Antibody Fv variants against UPF0434 protein IL1511

The binder covered a surface of Idiomarina loihiensis UPF0434 protein IL1511 made largely of loop, where an acidic, polar turn ran into a hydrophobic stretch, flanked by a helix near the N-terminus. All structures and changes in binding described here were predicted by computation, and none was observed experimentally.

Target sequence: MAIDKTTLAILACPKCKGKLTYYADKDELVCRGERLAYPIDENIPVLIADKARELSSEELEKVPS

Starting design: VH: QVQLVESGGGVVQPGRSLRLSCAASGFTISDHSMHWVRQAPGKGLEWVAVIFSKHGFTYSVDSVKGRFTISRDNSKNTLFLQMNSLRAEDTAVYYCAKRLFGSGIHYAMDVWGQGTTVTVSS VL: QSVLTQPPSVSAAPGQKVTISCSGSSSDAILLGVSWYQQLPGTAPKLLIYDNDKRPSGIPDRFSGSKSGTSTTLGITGLQTGDEADYYCGTLEYLSLTFVFGGGTKLTVL

Backbone model:
């Protein structure tokens, strides 16, 4: 992950302002509260809700908390 | 040798269209975010549009939304700007630029073309 | 009008030091770091500084950058007549994924 933990802590979900968690399997930033995964392109988080994919409950269990 | 060369500028009347090209050499265009930046005569730099490398997402400045489209042809290693419904305020030198890729989330444009001039006048 | 505010002009004598400020409207606006560009008369912009204070290869160390809060600064020491140019700061706004330049600063070397 190119984004360090300090930088990740500053980033927030654009919908709910909640914490984002790195999901290594898909190289995404996940908002657990919204169940949204935001893509990362060339180390830039695409924190735009229209570009996020929705996570199932099963997949969400794989994302670190 | 990394290089960007713009072409396709010219003099056109308002309401017409132009397509700008930016030929890249020394790197693969689809590996990097690519930009168009313009500069009106005697004015500062204005960012116009980006196409991101991995997902191909595009974003543009509000004043050109719905009129300009950034795109690329990876087989030709070429970036494009389709400019429709041109207005006098679109008169500028248009540069293409490549994002500097690094390990962090920082953002900068490290390689620039020399520009192509678009004049929109009646 | 721009998110990034620069003084319109600065001047100094050859051999002296000058600084150029770039102020953002918020820390979110410059979260992804500020870059600095030199535009010599009649030429394309050239990257001088990225990530607030880092120099790409080939840029002399008399060009430097720093950040404090929502403001960043380009410093140029040992001024030369060839440094006479327009200087722009820029950043990618991470919430909109749009890039913005400051209004530019004309440096005159007297």
């Amino acid at each position: 992950m190119a984004i360090d933990k300090t930088t990740l802590a500053i980033l927030a979900c654009p919908k709910c302002k909640g914490k984002l968690t790195y999901y290594a399997d898909k190289d995404e930033l996940v908002c657990r509260g919204e169940r949204l995964a935001y893509p990362i392109d060339e180390n830039i988080p695409v924190l735009i809700a229209d570009k996020a994919r929705e996570l199932s409950s099963e997949e969400l269990e794989k994302v670190p908390s | 040798q990394v290089q960007l060369v713009e072409s396709g500028g010219g003099v056109v009347q308002p309401g017409r269209s132009l397509r700008l090209s930016c030929a890249a050499s020394g790197f693969t265009i689809s590996d990097h975010s690519m930009h168009w930046v313009r500069q009106a005569p005697g004015k500062g730099l204005e960012w116009v549009a980006v196409i991101f490398s991995k997902h191909g997402f595009t974003y543009s400045v509000d004043s050109v939304k719905g009129r300009f489209t950034i795109s690329r042809d990876n087989s030709k290693n070429t970036l494009f700007l389709q400019m429709n419904s041109l207005r006098a305020e679109d008169t500028a030198v248009y540069y293409c630029a490549k994002r500097l890729f690094g390990s962090g989330i920082h953002y900068a444009m490290d390689v620039w073309g020399q520009g192509t001039t678009v004049t929109v006048s009646s | 009008q721009s998110v990034l505010t620069q003084p319109p002009s600065v001047s100094a004598a050859p051999g002296q030091k000058v600084t150029i400020s770039c102020s953002g409207s918020s820390s979110d606006a410059i979260l992804l770091g500020v870059s600095w560009y030199q535009q010599l008369p009649g030429t394309a912009p050239k990257l001088l500084i990225y990530d607030n204070d880092k120099r790409p290869s080939g840029i002399p160390d008399r060009f430097s950058g720093s950040k404090s809060g929502t403001s960043t600064t380009l410093g140029i020491t040992g001024l030369q007549t060839g440094d006479e140019a327009d200087y722009y700061c820029g950043t990618l706004e991470y919430l909109s994924l749009t890039f913005v330049f400051g209004g530019g600063t004309k440096l005159t070397v007297l």

Numbering is sequential along each chain. Binder residues are marked VH or VL, and unmarked residues belong to the target. At the outset, CDR-H2 lay against Asp41 and Glu42, while CDR-H3 and the VL loops gathered around Ile44. Each variant was made from, and compared with, the best design up to that point, called the reference.

The first variant combined VH Ser53His and VH Gly56Arg in CDR-H2. The serine had hydrogen-bonded to Asp41 and Glu42, and the glycine had grazed Asp41. The predicted binding outlook was negative, and the start remained the reference. Histidine kept the bond to Asp41 but only rested against Glu42, while arginine found no salt bridge. The added bulk apparently bought little.

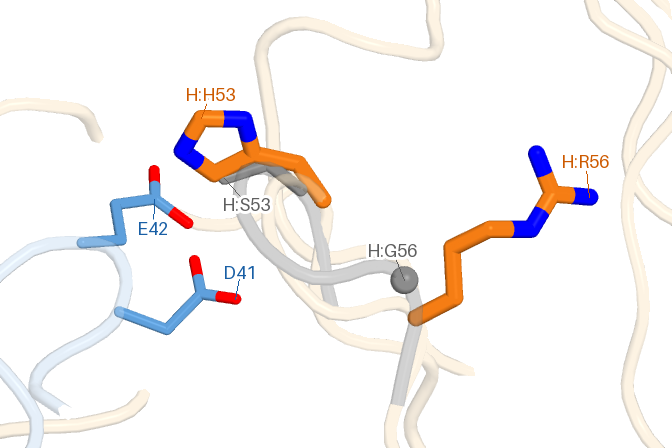
VH Ser53His and VH Gly56Arg beside Asp41 and Glu42, with old side chains gray, new ones orange and target residues blue. Only one of the repeated predictions is pictured each time, with dashes for its possible hydrogen bonds; the discussion ignores those that don't recur across predictions.

VH Ser53Ala replaced the same hydrogen-bonding serine, together with VH His106Asn at a CDR-H3 position without lasting target contact. This variant won on predicted affinity and became the reference. Alanine bonded to Asp41 through its backbone, and asparagine brushed Ile44. The serine hydroxyl seemed dispensable, although this comparison could not divide the credit.

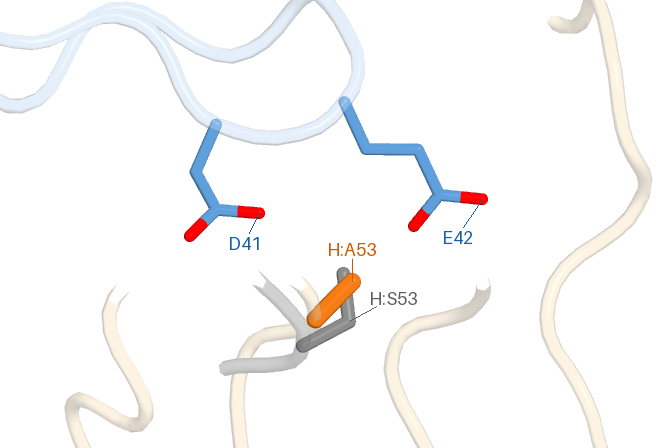
VH Ser53Ala with target Asp41 and Glu42.

VL Tyr94Ile changed a CDR-L3 tyrosine that had lain against Leu11, Pro45 and Leu47 and hydrogen-bonded to the Pro45 backbone. The modelled hold on the target was slightly firmer, and the edit was kept. Isoleucine touched only Pro45, while VH Ile105 gained contact with Ile44. A compact aliphatic group may have let the loops settle better on this hydrophobic stretch.

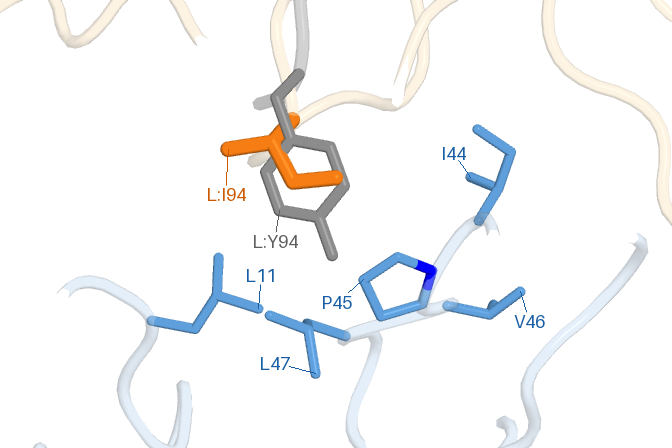
VL Tyr94Ile with target Leu11 and Ile44 through Leu47.

VH Ala53Ser restored the serine where alanine had made a backbone hydrogen bond to Asp41. The computed outlook for binding was negative, so alanine stayed. Serine also bonded to Asp41, but VL Leu97 lost Ile48. This isolated a preference for alanine, possibly because the hydroxyl's bonding did not repay the cost of shedding water.

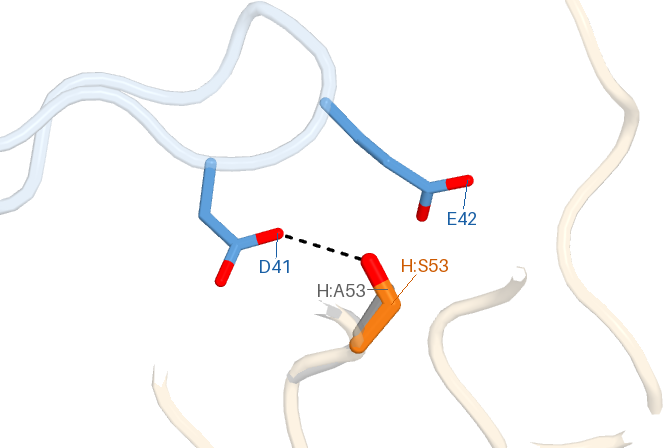
VH Ala53Ser beside target Asp41 and Glu42.

VL Ala29Gly and VL Leu32Ile came together in CDR-L1, where the alanine had no stable contact and the leucine had touched Ile10. The variant won narrowly on predicted affinity, and both edits were carried forward. Glycine stayed clear of the target, isoleucine met Thr7, and VL Ile30 took over Ile10. The VH Ser103 backbone also bonded to Asn43. The pair may have reseated CDR-L1 along the helix.

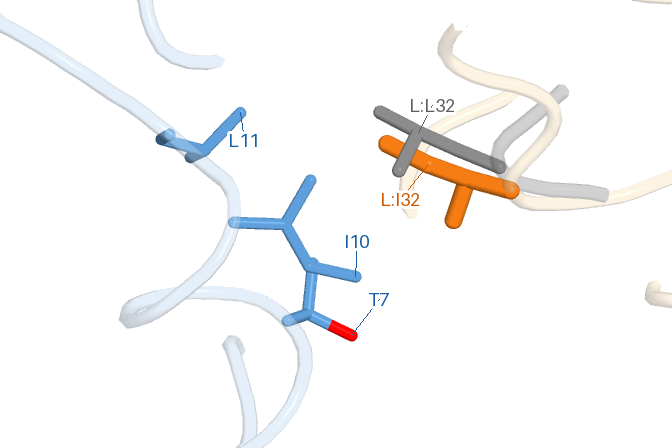
VL Leu32Ile with target Thr7, Ile10 and Leu11.

VH Phe101Arg was paired with VL Leu97Met. The CDR-H3 phenylalanine had no regular partner, whereas the CDR-L3 leucine had rested on Val46 and Ile48. The predicted hold was far looser, and neither edit was kept. Arginine skimmed Glu42, methionine shifted to Ile44, Pro45 and Leu47, and VH Ala53 lost its bond to Asp41. Either edit could have disturbed the fit.

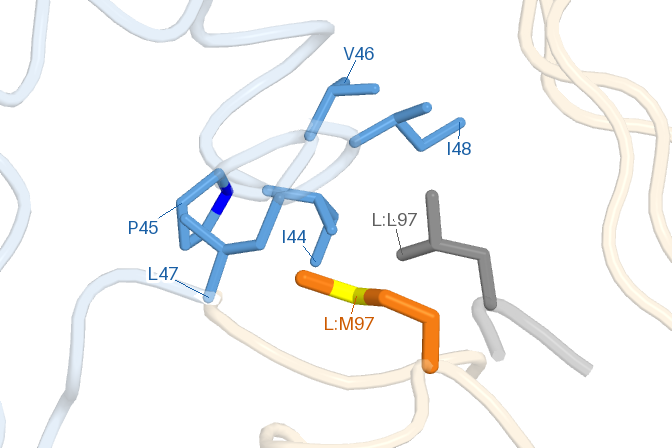
VL Leu97Met with target Ile44 through Ile48.

VL Ile30Tyr and VL Leu97Phe put rings in place of the isoleucine on Ile10 and the leucine on Val46 and Ile48. The predicted binding outlook was strongly negative, and both were dropped. Tyrosine made no lasting contact. Phenylalanine added Ile44 and Pro45, but VH Arg99 lost Ile44 and VH Ala53 lost its bond to Asp41. Crowding around Ile44 and the lost helix contact were both plausible causes.

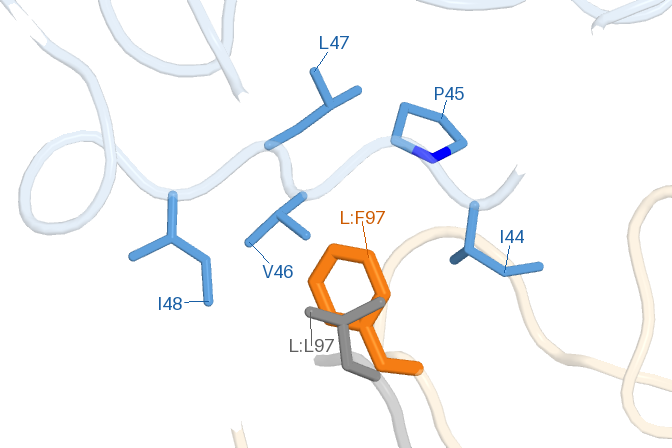
VL Leu97Phe with target Ile44 through Ile48.

VH Phe52Leu and VH Tyr107Phe altered two aromatics that had touched Ile44, the first also reaching Asp41 and Val46. The variant tied on predicted affinity, leaving the reference unchanged. Leucine retained only Asp41, while the new phenylalanine stayed on Ile44. The edits were either both neutral or offset each other.

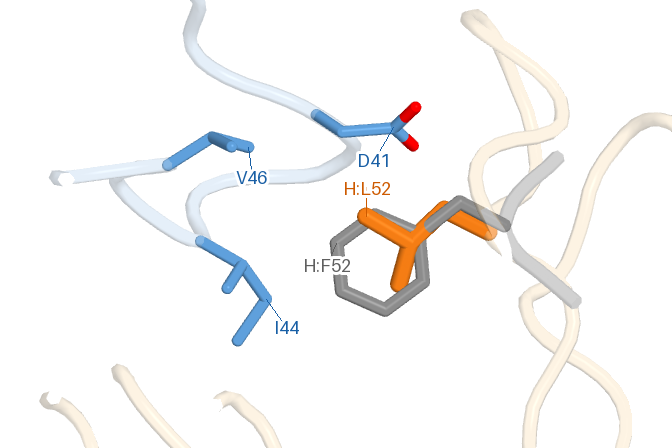
VH Phe52Leu with target Asp41, Ile44 and Val46.

VH Ser103Thr added a methyl group to a CDR-H3 residue whose backbone had bonded to Asn43. The modelled hold was slightly looser, and serine was retained. The bond survived, but VH Phe57 lost Pro39, VH Ala53 lost Glu42 and VL Ile30 lost Ile10. The branched side chain may have shifted the loop, though nothing local explained the result.

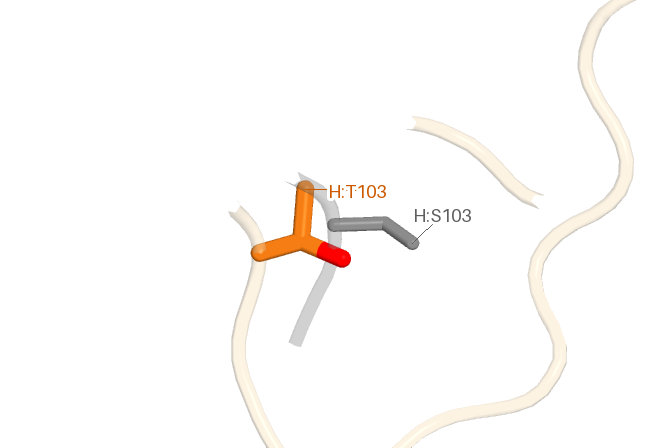
Close-up of VH Ser103Thr.

VH Gly104Arg replaced a CDR-H3 glycine that had lightly touched Ile44. The computed binding outlook was neutral, and the edit was not adopted. Arginine formed a salt bridge with Asp4, while VH Ser103 lost its bond to Asn43 and VL Ile30 left Ile10. These losses may have cancelled the new charge pair.

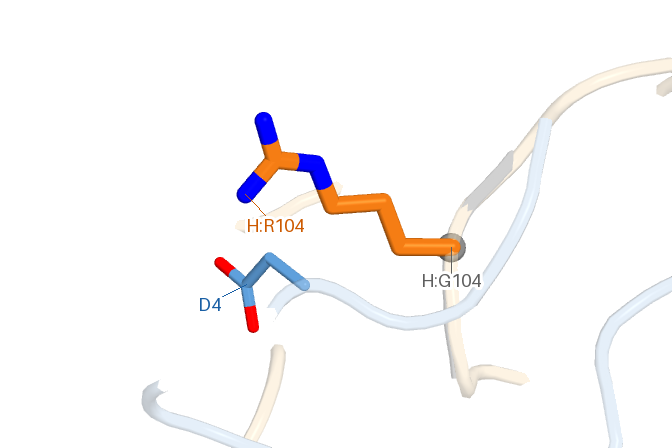
VH Gly104Arg with target Asp4.

VH Asp31Arg in CDR-H1 accompanied VH Ile105His in CDR-H3. The aspartate had grazed Glu42, and the isoleucine had sat against Ile3, Ile44 and Pro45. The variant lost on predicted affinity and was set aside. Arginine still only grazed Glu42. Histidine touched Ile3 and Thr7 and bonded to the Asn43 backbone, but gave up Ile44 and Pro45. Losing that nonpolar packing was a likely cost, although neither edit was tested alone.

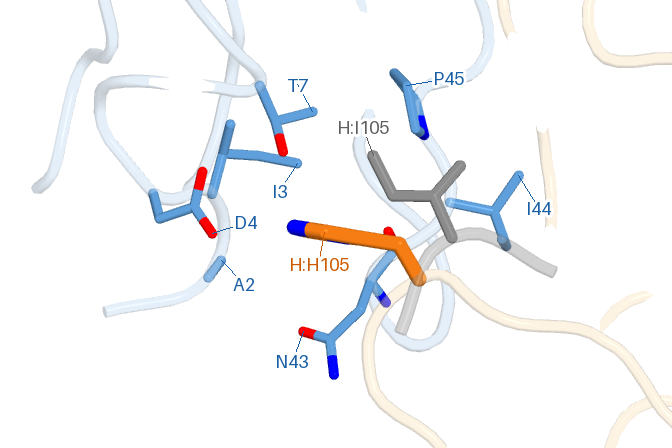
VH Ile105His with target residues including Ile3, Thr7, Asn43, Ile44 and Pro45.

VH Phe52Leu was then made alone, removing the CDR-H2 ring that had contacted Asp41, Ile44 and Val46. The predicted hold was slightly firmer, and this variant became the reference. Leucine touched only Asp41, and VH Arg99 lost its salt bridge to Glu42, so the contacts did not explain the gain. The earlier tie now suggested a small cost for VH Tyr107Phe.

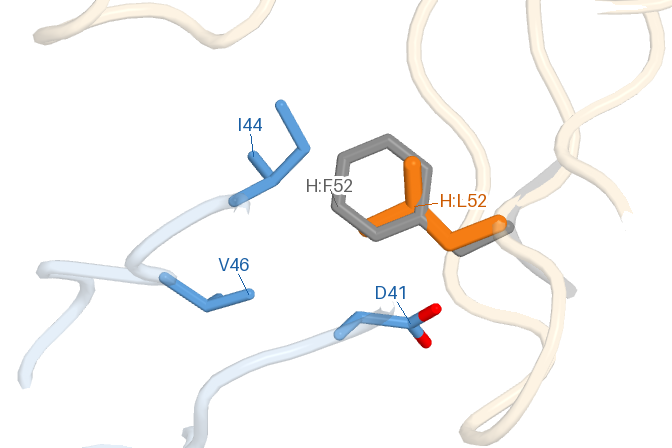
VH Phe52Leu beside target Asp41, Ile44 and Val46.

VH Phe101Tyr was combined with VL Leu97Met. In this reference, the phenylalanine had brushed Glu42 and the leucine had rested on Val46. The variant tied on computed affinity and was not kept. Tyrosine had no steady partner, and methionine covered Ile44, Val46 and Ile48. Since methionine was tolerated here, VH Phe101Arg became the likelier cause of the earlier large loss, though the reference had also changed.

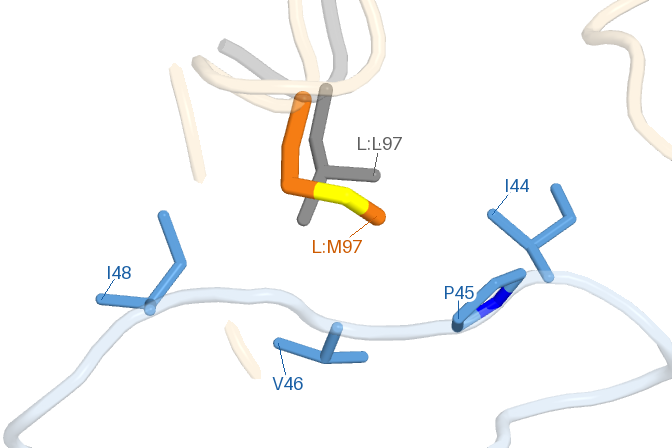
VL Leu97Met with target Ile44, Pro45, Val46 and Ile48.

VH Phe101Tyr was also paired with VL Leu92Ile in CDR-L3, at positions that had only skimmed Glu42 and Ile44, respectively. The modelled hold was neither firmer nor looser, and the reference stood. Tyrosine remained marginal, while isoleucine settled against Ile44. That residue was perhaps already covered well enough for more packing to add little.

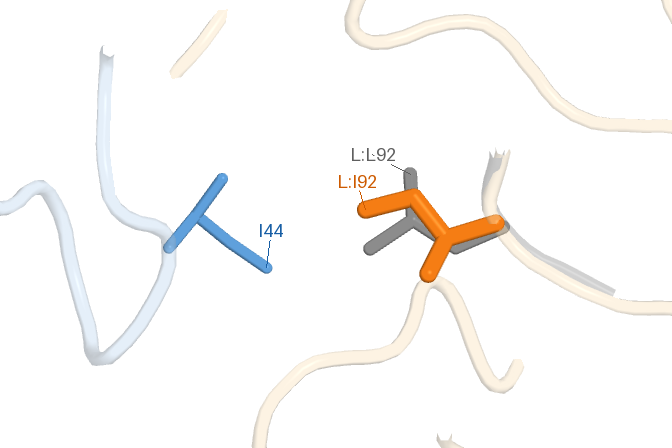
VL Leu92Ile with target Ile44.

VH Ala53Arg placed a long, positive side chain where the alanine backbone had bonded to Asp41. The predicted binding outlook was negative, and alanine remained. Arginine kept that bond and added packing and a salt bridge with Glu42, so the contacts alone gave no reason for the loss. Desolvating and immobilizing it may have cost more than the pairing returned.

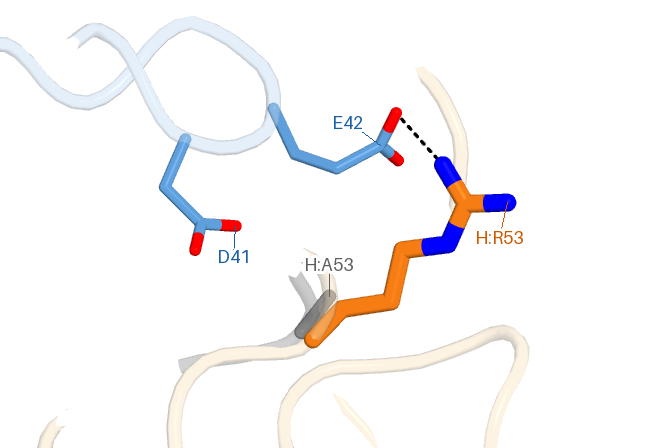
VH Ala53Arg with target Asp41 and Glu42.

VH Asp31Tyr removed a negative charge that had been in glancing contact with Glu42. The variant tied on predicted affinity and was not carried forward. Tyrosine stayed just as peripheral, although VH Phe57 regained Pro39. The position probably lay too near the rim to matter much.

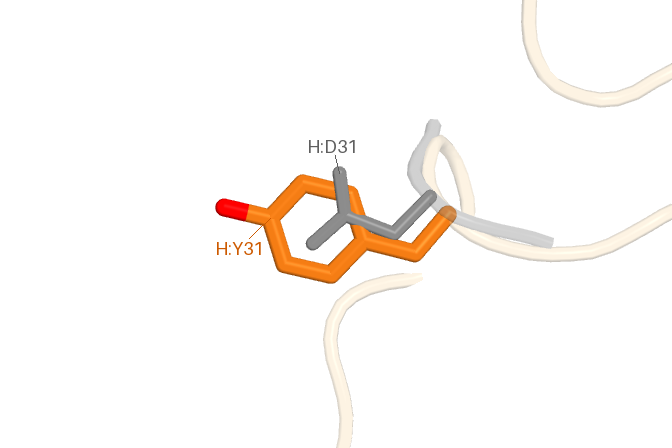
Close-up of VH Asp31Tyr.

VH Lys54His changed a CDR-H2 lysine that had bonded to Asp41 through its backbone. The expected hold was about the same, and lysine stayed. Histidine preserved the bond and leaned on Asp41 and Glu42, which suggested that the main chain did most of the work here.

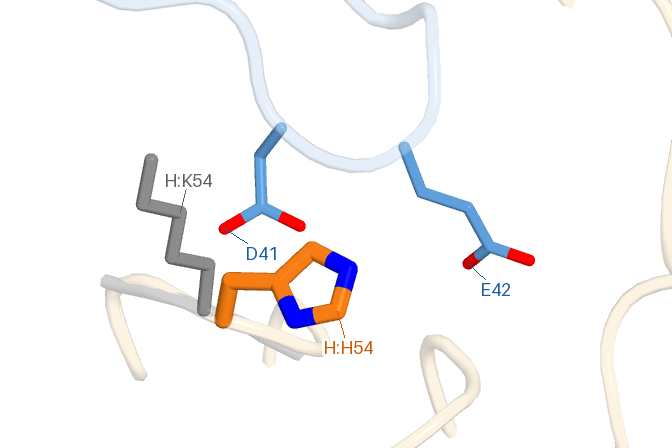
VH Lys54His with target Asp41 and Glu42.

The best design overall carried VH Phe52Leu, VH Ser53Ala and VH His106Asn, with VL Ala29Gly, VL Leu32Ile and VL Tyr94Ile. It was predicted to bind far better than the start, and its interface was modelled with confidence.

Final design: VH: QVQLVESGGGVVQPGRSLRLSCAASGFTISDHSMHWVRQAPGKGLEWVAVILAKHGFTYSVDSVKGRFTISRDNSKNTLFLQMNSLRAEDTAVYYCAKRLFGSGINYAMDVWGQGTTVTVSS VL: QSVLTQPPSVSAAPGQKVTISCSGSSSDGILIGVSWYQQLPGTAPKLLIYDNDKRPSGIPDRFSGSKSGTSTTLGITGLQTGDEADYYCGTLEILSLTFVFGGGTKLTVL

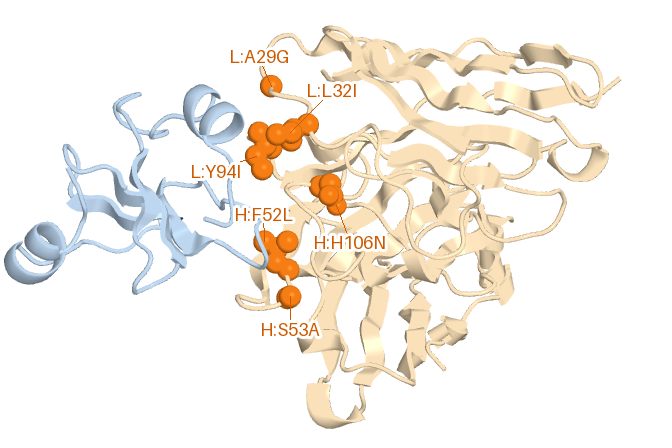
The final complex, with the target pale blue, the binder pale orange and side chains that differ from the start as orange spheres.

At the target's acidic turn, the predictions favored backbone hydrogen bonds over added positive charge. VH Ala53, VH Lys54 and VH His55 bonded to Asp41 through their main chain, VH Ser103 did so to Asn43, and VH Arg99 engaged the Glu42 backbone. Alanine was preferred to serine or arginine at VH 53, and there were slight preferences for leucine at VH 52 and serine at VH 103.

On the hydrophobic stretch, the favored design placed VH Tyr107 on Ile44, VH Ile105 and VL Ile94 on Pro45, and VH Phe57 and VL Leu97 on Val46, with methionine apparently tolerated at VL 97. Paired edits cautioned against rings at VL 30 and VL 97, histidine at VH 105 and arginine at VH 101. No variant that added an arginine improved predicted binding, even when it formed a salt bridge.